How can a small protein hold on to helices that mix greasy side chains with serines, tyrosines and arginines? Burying nonpolar surface is favourable, but any polar group that loses its water needs a new partner. That is the problem posed by this site on an antibiotic biosynthesis protein from Actinomycetes.

The target sequence: MPARMAYDEWERAGQQLAGVLDSSSWWLGDWLVYGKDHYTDRYRRGIRAAGLSYQTLRNYAWVARRFGLARRRPALSFQHHAELASMPAGEQDLWLDRAEAGRWSTKQLRAALRAARPDERRPRTLTEPSGRLEVPGHRLRRWHAAAEQLGVDFEQWVTATLDSAAASALDARDPVRPVAVSA

The starting design, a 73-residue helical minibinder: SEEEERFRRIYEKFKKYIRNDDFESAVELLKGLSISELIRFNKFVEEKAEGDYELLFFFFVILIQVFAEKLRQ

A model of the two together, with the target as the first chain:
């Protein structure tokens, strides 16, 4: 009984820490999304002194834009939402429901996403090419370093960045993303 | 309580460092707290700094990074 009580206290402390990190990440993301331009020299110096990268802050803003307040699940972490941020809203909600019902950790969510990922069984055109993209090694290493500095999964970051760039290129303004077309 | 009075002193130092753009001292101040103290201090700051968004910005930026560094150890 005493050892179980000590473990429960230790687990509770971990939950409190996660709560603080989550609320801080959401707060900073919302501040960047809904605030006026706050990137003055003073703010830049503070961010630099803390050692937090600008890319990390941009990731917080990106996740905050993807999940309006009404769609955020208080029972799940910021990172749970970040793992799903690239998906269409309907798919996001389904995964959030499953993670909530199962009380999944972010690791469990990632494992479930990997098991369900259709990257090899992706819906295809009848004529989809069988080749793969060749990237010079030094460029690929730079991309991995950038994702690591941002604190995000490399493949998710690359996919989301390319999807965003493609959407901008196909529409001369910041478009509402078509629900049925995601490549 | 003794902790509440200690947190008040730390909070006043933090505000002074931020006001003077001494961000490095503000970072070192929070690094001096344990993870459990930082969790409790965060609640103190959220209550005391209500509406002071500039102070809260610097606090959260520093807090997140300090937690990240402590967790790597």
């Amino acid at each position: 009984m005493p050892a179980r009580m000590a473990y429960d206290e230790w687990e509770r402390a971990g939950q409190q820490l996660a709560g603080v990190l989550d609320s801080s990440s959401w707060w900073l993301g919302d501040w960047l999304v809904y605030g006026k331009d706050h990137y003055t020299d003073r703010y830049r110096r503070g961010i630099r002194a803390a050692g937090l990268s600008y890319q990390t802050l941009r990731n917080y803003a990106w996740v905050a834009r993807r999940f309006g307040l009404a769609r955020r699940r208080p029972a799940l972490s910021f990172q749970h939402h970040a793992e799903l941020a690239s998906m269409p809203a309907g798919e996001q909600d389904l995964w959030l429901d499953r993670a909530e019902a199962g009380r999944w950790s972010t690791k469990q969510l990632r494992a479930a996403l990997r098991a369900a990922r259709p990257d090899e069984r992706r819906p295809r055109t009848l004529t989809e090419p069988s080749g793969r993209l060749e990237v010079p090694g030094h460029r690929l290493r730079r991309w991995h370093a950038a994702a690591e500095q941002l604190g995000v999964d490399f493949e998710q970051w690359v996919t989301a960045t390319l999807d965003s760039a493609a959407a901008s290129a196909l529409d001369a303004r910041d478009p509402v993303r078509p629900v049925a077309v995601s490549a | 309580s003794e902790e509440e009075e200690r947190f008040r002193r730390i909070y006043e130092k933090f505000k002074k460092y931020i006001r003077n753009d001494d961000f490095e001292s503000a970072v070192e101040l929070l690094k001096g707290l344990s993870i459990s103290e930082l969790i409790r201090f965060n609640k103190f700051v959220e209550e005391k700094a209500e509406g002071d968004y500039e102070l809260l910005f610097f606090f959260f930026v520093i807090l997140i990074q300090v937690f990240a560094e402590k967790l790597r150890q």

All structures and binding effects here come from computer prediction, with no laboratory measurement. Every replacement is in the binder, and each design is compared with its parent, the best design so far. Replacements are dropped unless noted as carried forward.

Does I18M+I64M weaken or strengthen the binder's grip? It is predicted to weaken it greatly. In helix 1, M18 keeps the backbone hydrogen bond to target R42. In helix 4, M64 still meets target S24 and Y60 and also reaches L21. No lost contact explains the drop, though flexible methionines may cost more to hold still than branched isoleucines.

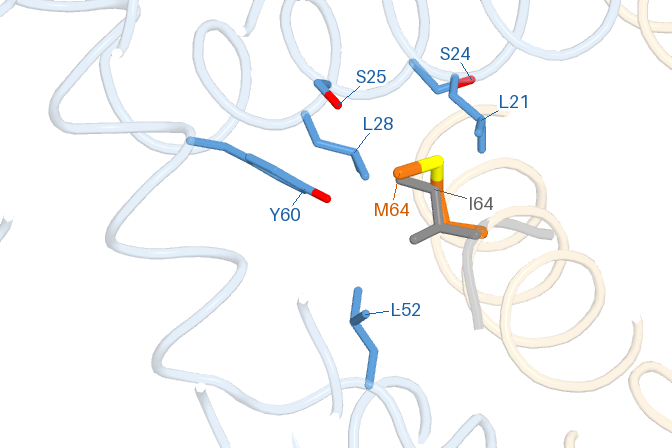
I64M beside target L21, S24 and Y60, with the old side chain gray, the new one orange and target residues blue. Here and below, any dashes link polar atoms that lie close in one sampled model; some don't hold up in repeat predictions, and the text doesn't count them.

True or false: F60M+Q65F binds less tightly than the parent? True, and by a wide predicted margin. In helix 4, M60 keeps the ring's contacts with target S24, W27 and L28, while F65 stays against target A50 and G51 but loses L52. Binder Y53 and I64 also slip off target W27 and Y60, respectively, suggesting that the helix sits less snugly.

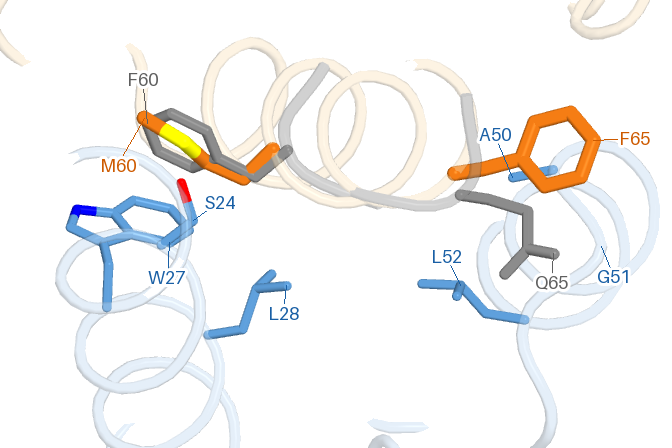
F60M+Q65F with target S24, W27, L28, A50, G51 and L52.

Is binding lower or higher after I39H+I64L? Much lower in the prediction, which finds no reliable placement for the binder. In the parent, I39 of helix 3 rests on target Q16 and L17, and I64 on target S24 and Y60. Histidine adds polarity and leucine moves a branch point; either could spoil the fit.

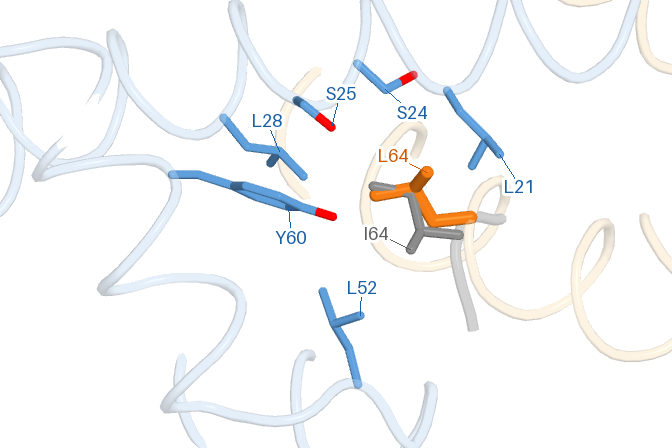
I64L among target L21, S24, L28 and Y60.

Does I35P+E54Y strengthen the binder's hold? No, predicted binding is far weaker, and the complex is uncertain. I35 only grazes target L17, but proline could distort helix 3. In helix 4, E54 pairs with target R42 and hydrogen-bonds to Y43, and a tyrosine there trades that charge for a bulky ring.

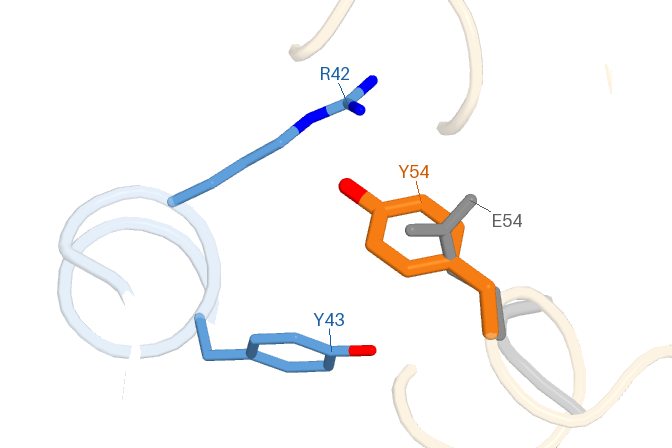
E54Y near target R42 and Y43.

How does I18P+L56M affect binding? Very unfavourably, according to the model, which cannot settle on a docked arrangement. Proline may disturb helix 1, where the backbone of I18 bonds to target R42. Meanwhile, methionine puts a floppier chain where L56 of helix 4 leans on target W27.

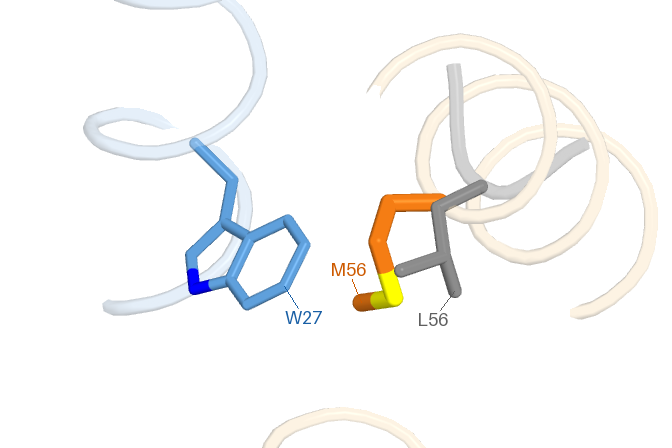
L56M next to target W27.

Will F58Y+Q65M loosen or tighten the grip? The prediction is that it loosens. In helix 4, Y58 keeps the ring against target R42, Y43 and G46 and adds a hydrogen bond to R42, while M65 still covers target A50, G51 and L52. However, binder E54 loses its hydrogen bond to target Y43, so one polar link may simply displace another.

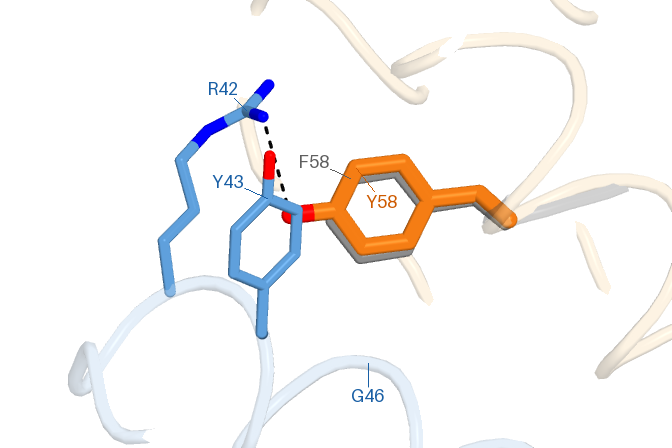
F58Y with target R42, Y43 and G46.

True or false: F58A+V61K holds the target less tightly than the parent? True: computed binding falls steeply, with no dependable binding mode. Alanine removes the ring lying over target Y43 and G46. Lysine brings a charge to where V61 nestles among target L28, I47 and L52, a greasy hollow that probably cannot accommodate it.

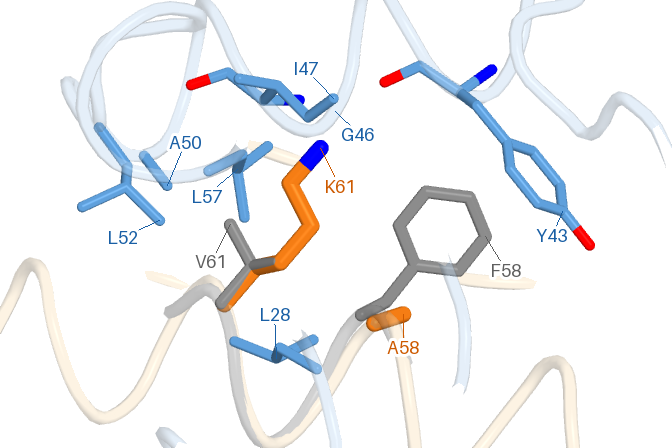
F58A+V61K laid onto the parent's pose, with target L28, Y43, G46, I47 and L52.

Does binding go down or up with F60M+L71Y? It is predicted to go far down. M60 again keeps the contacts with target S24, W27 and L28. Near the end of helix 4, Y71 only brushes target L17, where leucine sat firmly. Both designs containing M60 fare poorly, but each has a second replacement that could be responsible.

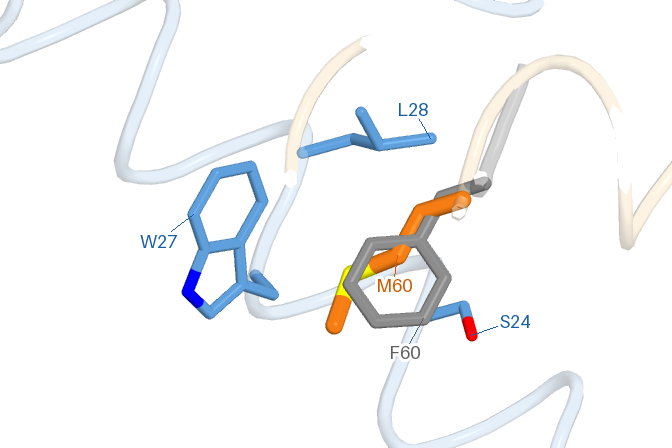
F60M against target S24, W27 and L28.

Does E46D+F58M give a firmer hold? No, the modelled hold is much weaker, and the binder's position is unresolved. E46 in helix 3 hardly reaches target S23, though aspartate is less suited to a helix. Methionine at 58 gives up a flat ring, which plausibly matters against the exposed backbone of target G46.

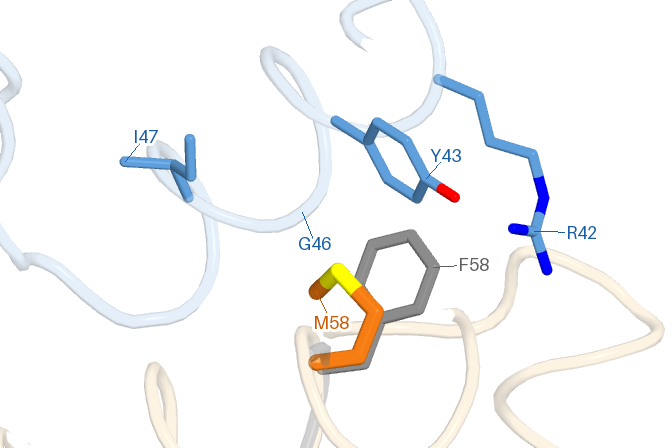
F58M beside target R42, Y43, G46 and I47.

What is the effect of E54D+F60H? Favourable: predicted binding improves. The shorter D54 loses the salt bridge to target R42 but keeps its hydrogen bond and packing with Y43. H60 preserves a ring against target S24, W27 and L28 and adds a hydrogen bond to S24, although binder Y53 leaves target W27. Pairing the serine's hydroxyl may help, but the two replacements cannot be credited separately. Both are carried forward into the new parent.

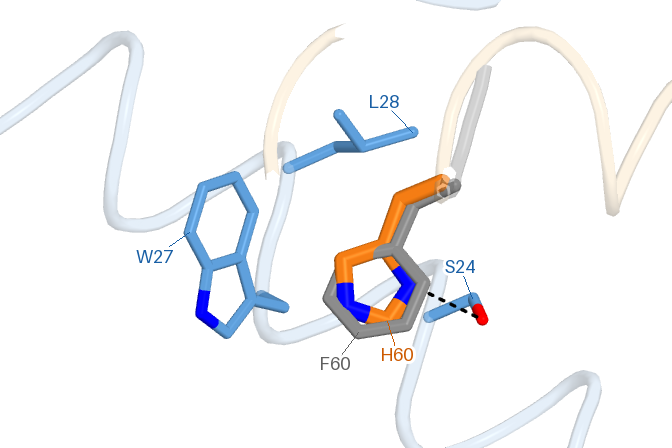
F60H with target S24, W27 and L28.

Is the grip weakened or strengthened by E24K+F57W? Sharply weakened, the model predicts. In helix 2, K24 reverses a charge and largely withdraws from target A49. In helix 4, W57 keeps the phenylalanine's neighbours, target W27, L28, W31, Y43 and I47, but binder V61 loses target I47. The larger ring may wedge the surfaces apart.

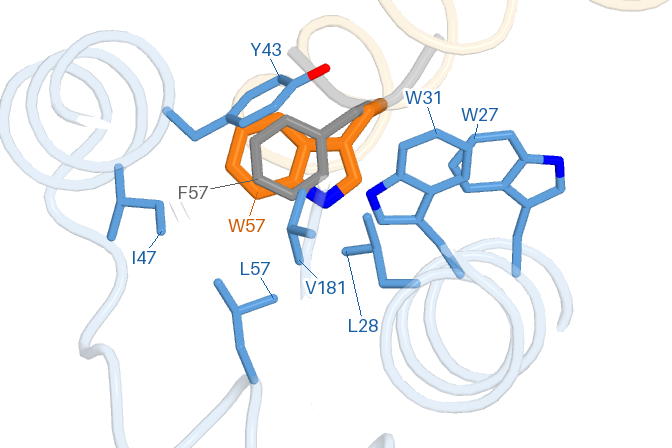
F57W among target W27, L28, W31, Y43 and I47.

True or false: F57M+V61L binds more loosely than the parent? True, far more loosely by prediction. M57 retains target W27, W31 and Y43 but loses L28 and I47. L61 keeps target L28 and I47 and exchanges L52 for target L57. Both side chains remain nonpolar, so shape appears to matter here as well as greasiness.

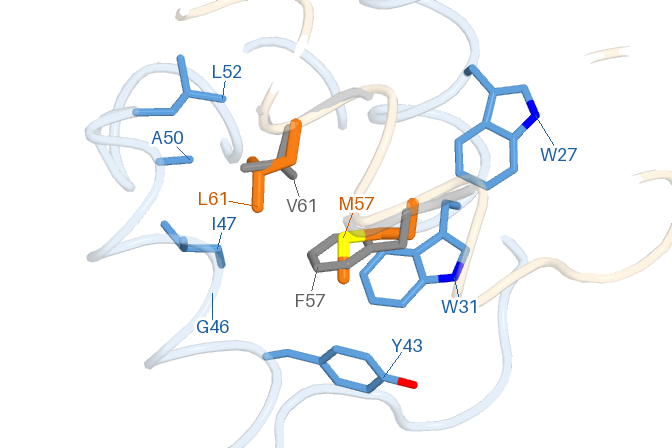
F57M+V61L with target W27, W31, Y43, I47 and L52.

Is affinity lower or higher with F23Q+V61L? Predicted affinity is much lower, and no trustworthy complex emerges. In helix 2, F23 lies over target R45 and G46, and glutamine exchanges that broad face for a polar amide. Leucine may also crowd the space that V61 fills, though it is never tested alone.

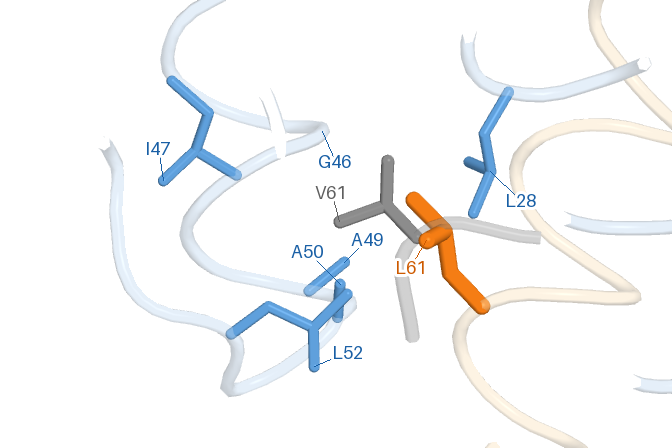
V61L near target L28, I47, A50 and L52.

Does H60A+V61A strengthen binding? No, it is expected to weaken it severely. Both alanines touch only target L28: position 60 loses S24, hydrogen bond included, and W27, while position 61 loses I47 and L52. Binder Y53, I62 and L63 pick up contacts elsewhere, which apparently cannot make up for the hollowed centre.

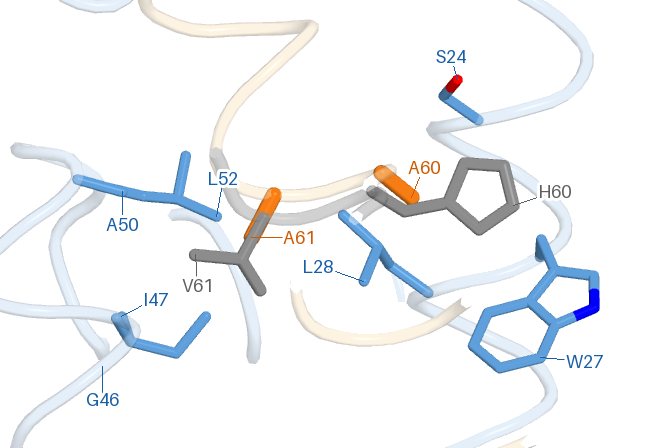
H60A+V61A with target S24, W27, L28, I47 and L52.

How would you characterise I18Q+I35K? Strongly unfavourable for predicted binding, with the docking left in doubt. Glutamine could still make the backbone bond to target R42, but may pack less well within the binder. I35 rests on target L17 in this parent, and lysine would put a charge beside that nonpolar side chain.

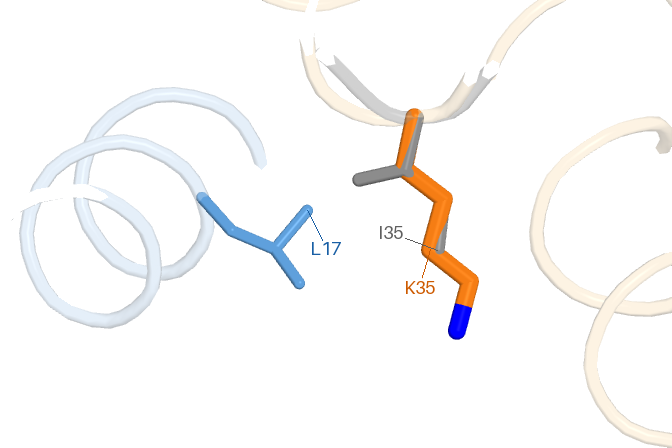
I35K laid onto the parent's pose, beside target L17.

Does H60F+F67L slacken or firm up the grip? Neither: the predicted grip is essentially unchanged. The restored F60 packs against target S24, W27 and L28 without the hydrogen bond. Further along helix 4, L67 keeps target L17 and L21 but no longer reaches V20. Both replacements may be harmless, or their effects may cancel.

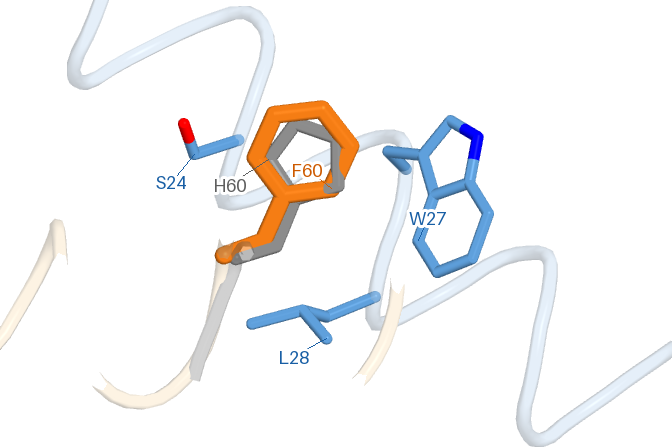
H60F beside target S24, W27 and L28.

True or false: F67L+L71I binds less tightly than the parent? False; it is predicted to bind more tightly. L67 again meets target L17 and L21 while releasing V20, and I71 keeps the leucine's contact with L17. Binder I64 gains target S25 and L52, suggesting that this end of helix 4 settles closer. Neither replacement is tested alone, and both are carried forward.

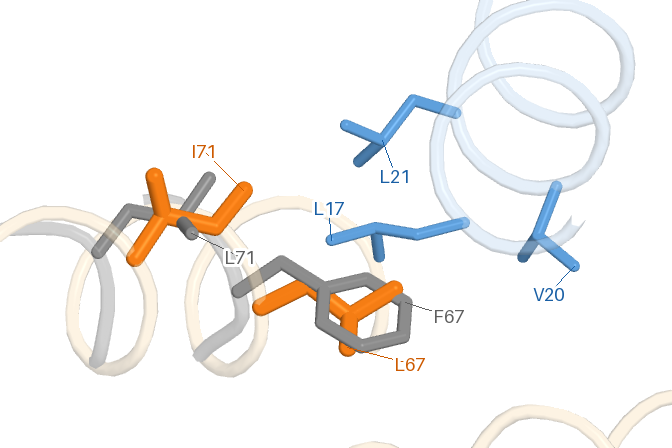
F67L+L71I with target L17, V20 and L21.

The best design overall is E54D+F60H+F67L+L71I, with a confidently modelled interface and better predicted binding than the start.

Its sequence: SEEEERFRRIYEKFKKYIRNDDFESAVELLKGLSISELIRFNKFVEEKAEGDYDLLFFFHVILIQVLAEKIRQ

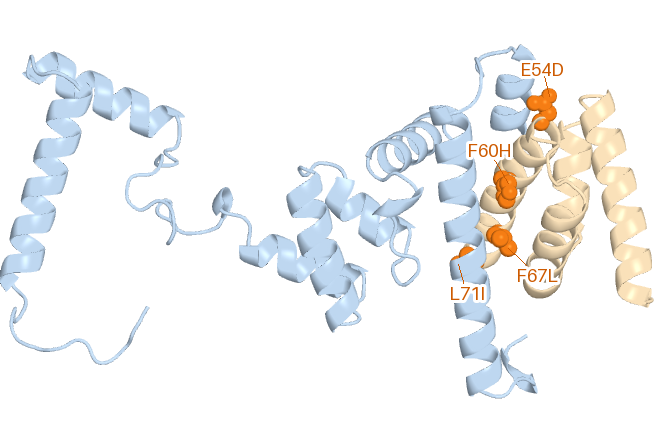
The final complex, with the target pale blue, the binder pale orange and side chains that differ from the start as orange spheres.

So what does this target want? The predictions favour a closely fitted helix 4. At its centre, they favour binder F57 among target W27, L28, W31, Y43 and I47, binder F58 over target Y43 and G46, and a compact V61 against target L28 and L52. Position 60 suits a ring, with histidine also able to bond to target S24. Binder I64 lies between target S24, L52 and Y60, while branched aliphatic side chains at 35, 39, 67 and 71 cover target L17.

At the rim, the favoured design has D54 bonding to target Y43, Q65 bonding to the backbone of target G51, F23 over target R45 and G46, and D21, never varied, pairing with target R42 and R45.

The predictions argue against prolines in the helices, lysines facing greasy patches, methionine as a stand-in for rings or branched side chains, and enlarging or shrinking positions 57, 58 and 61. Since every replacement comes with a partner, these are preferences inferred from pairs.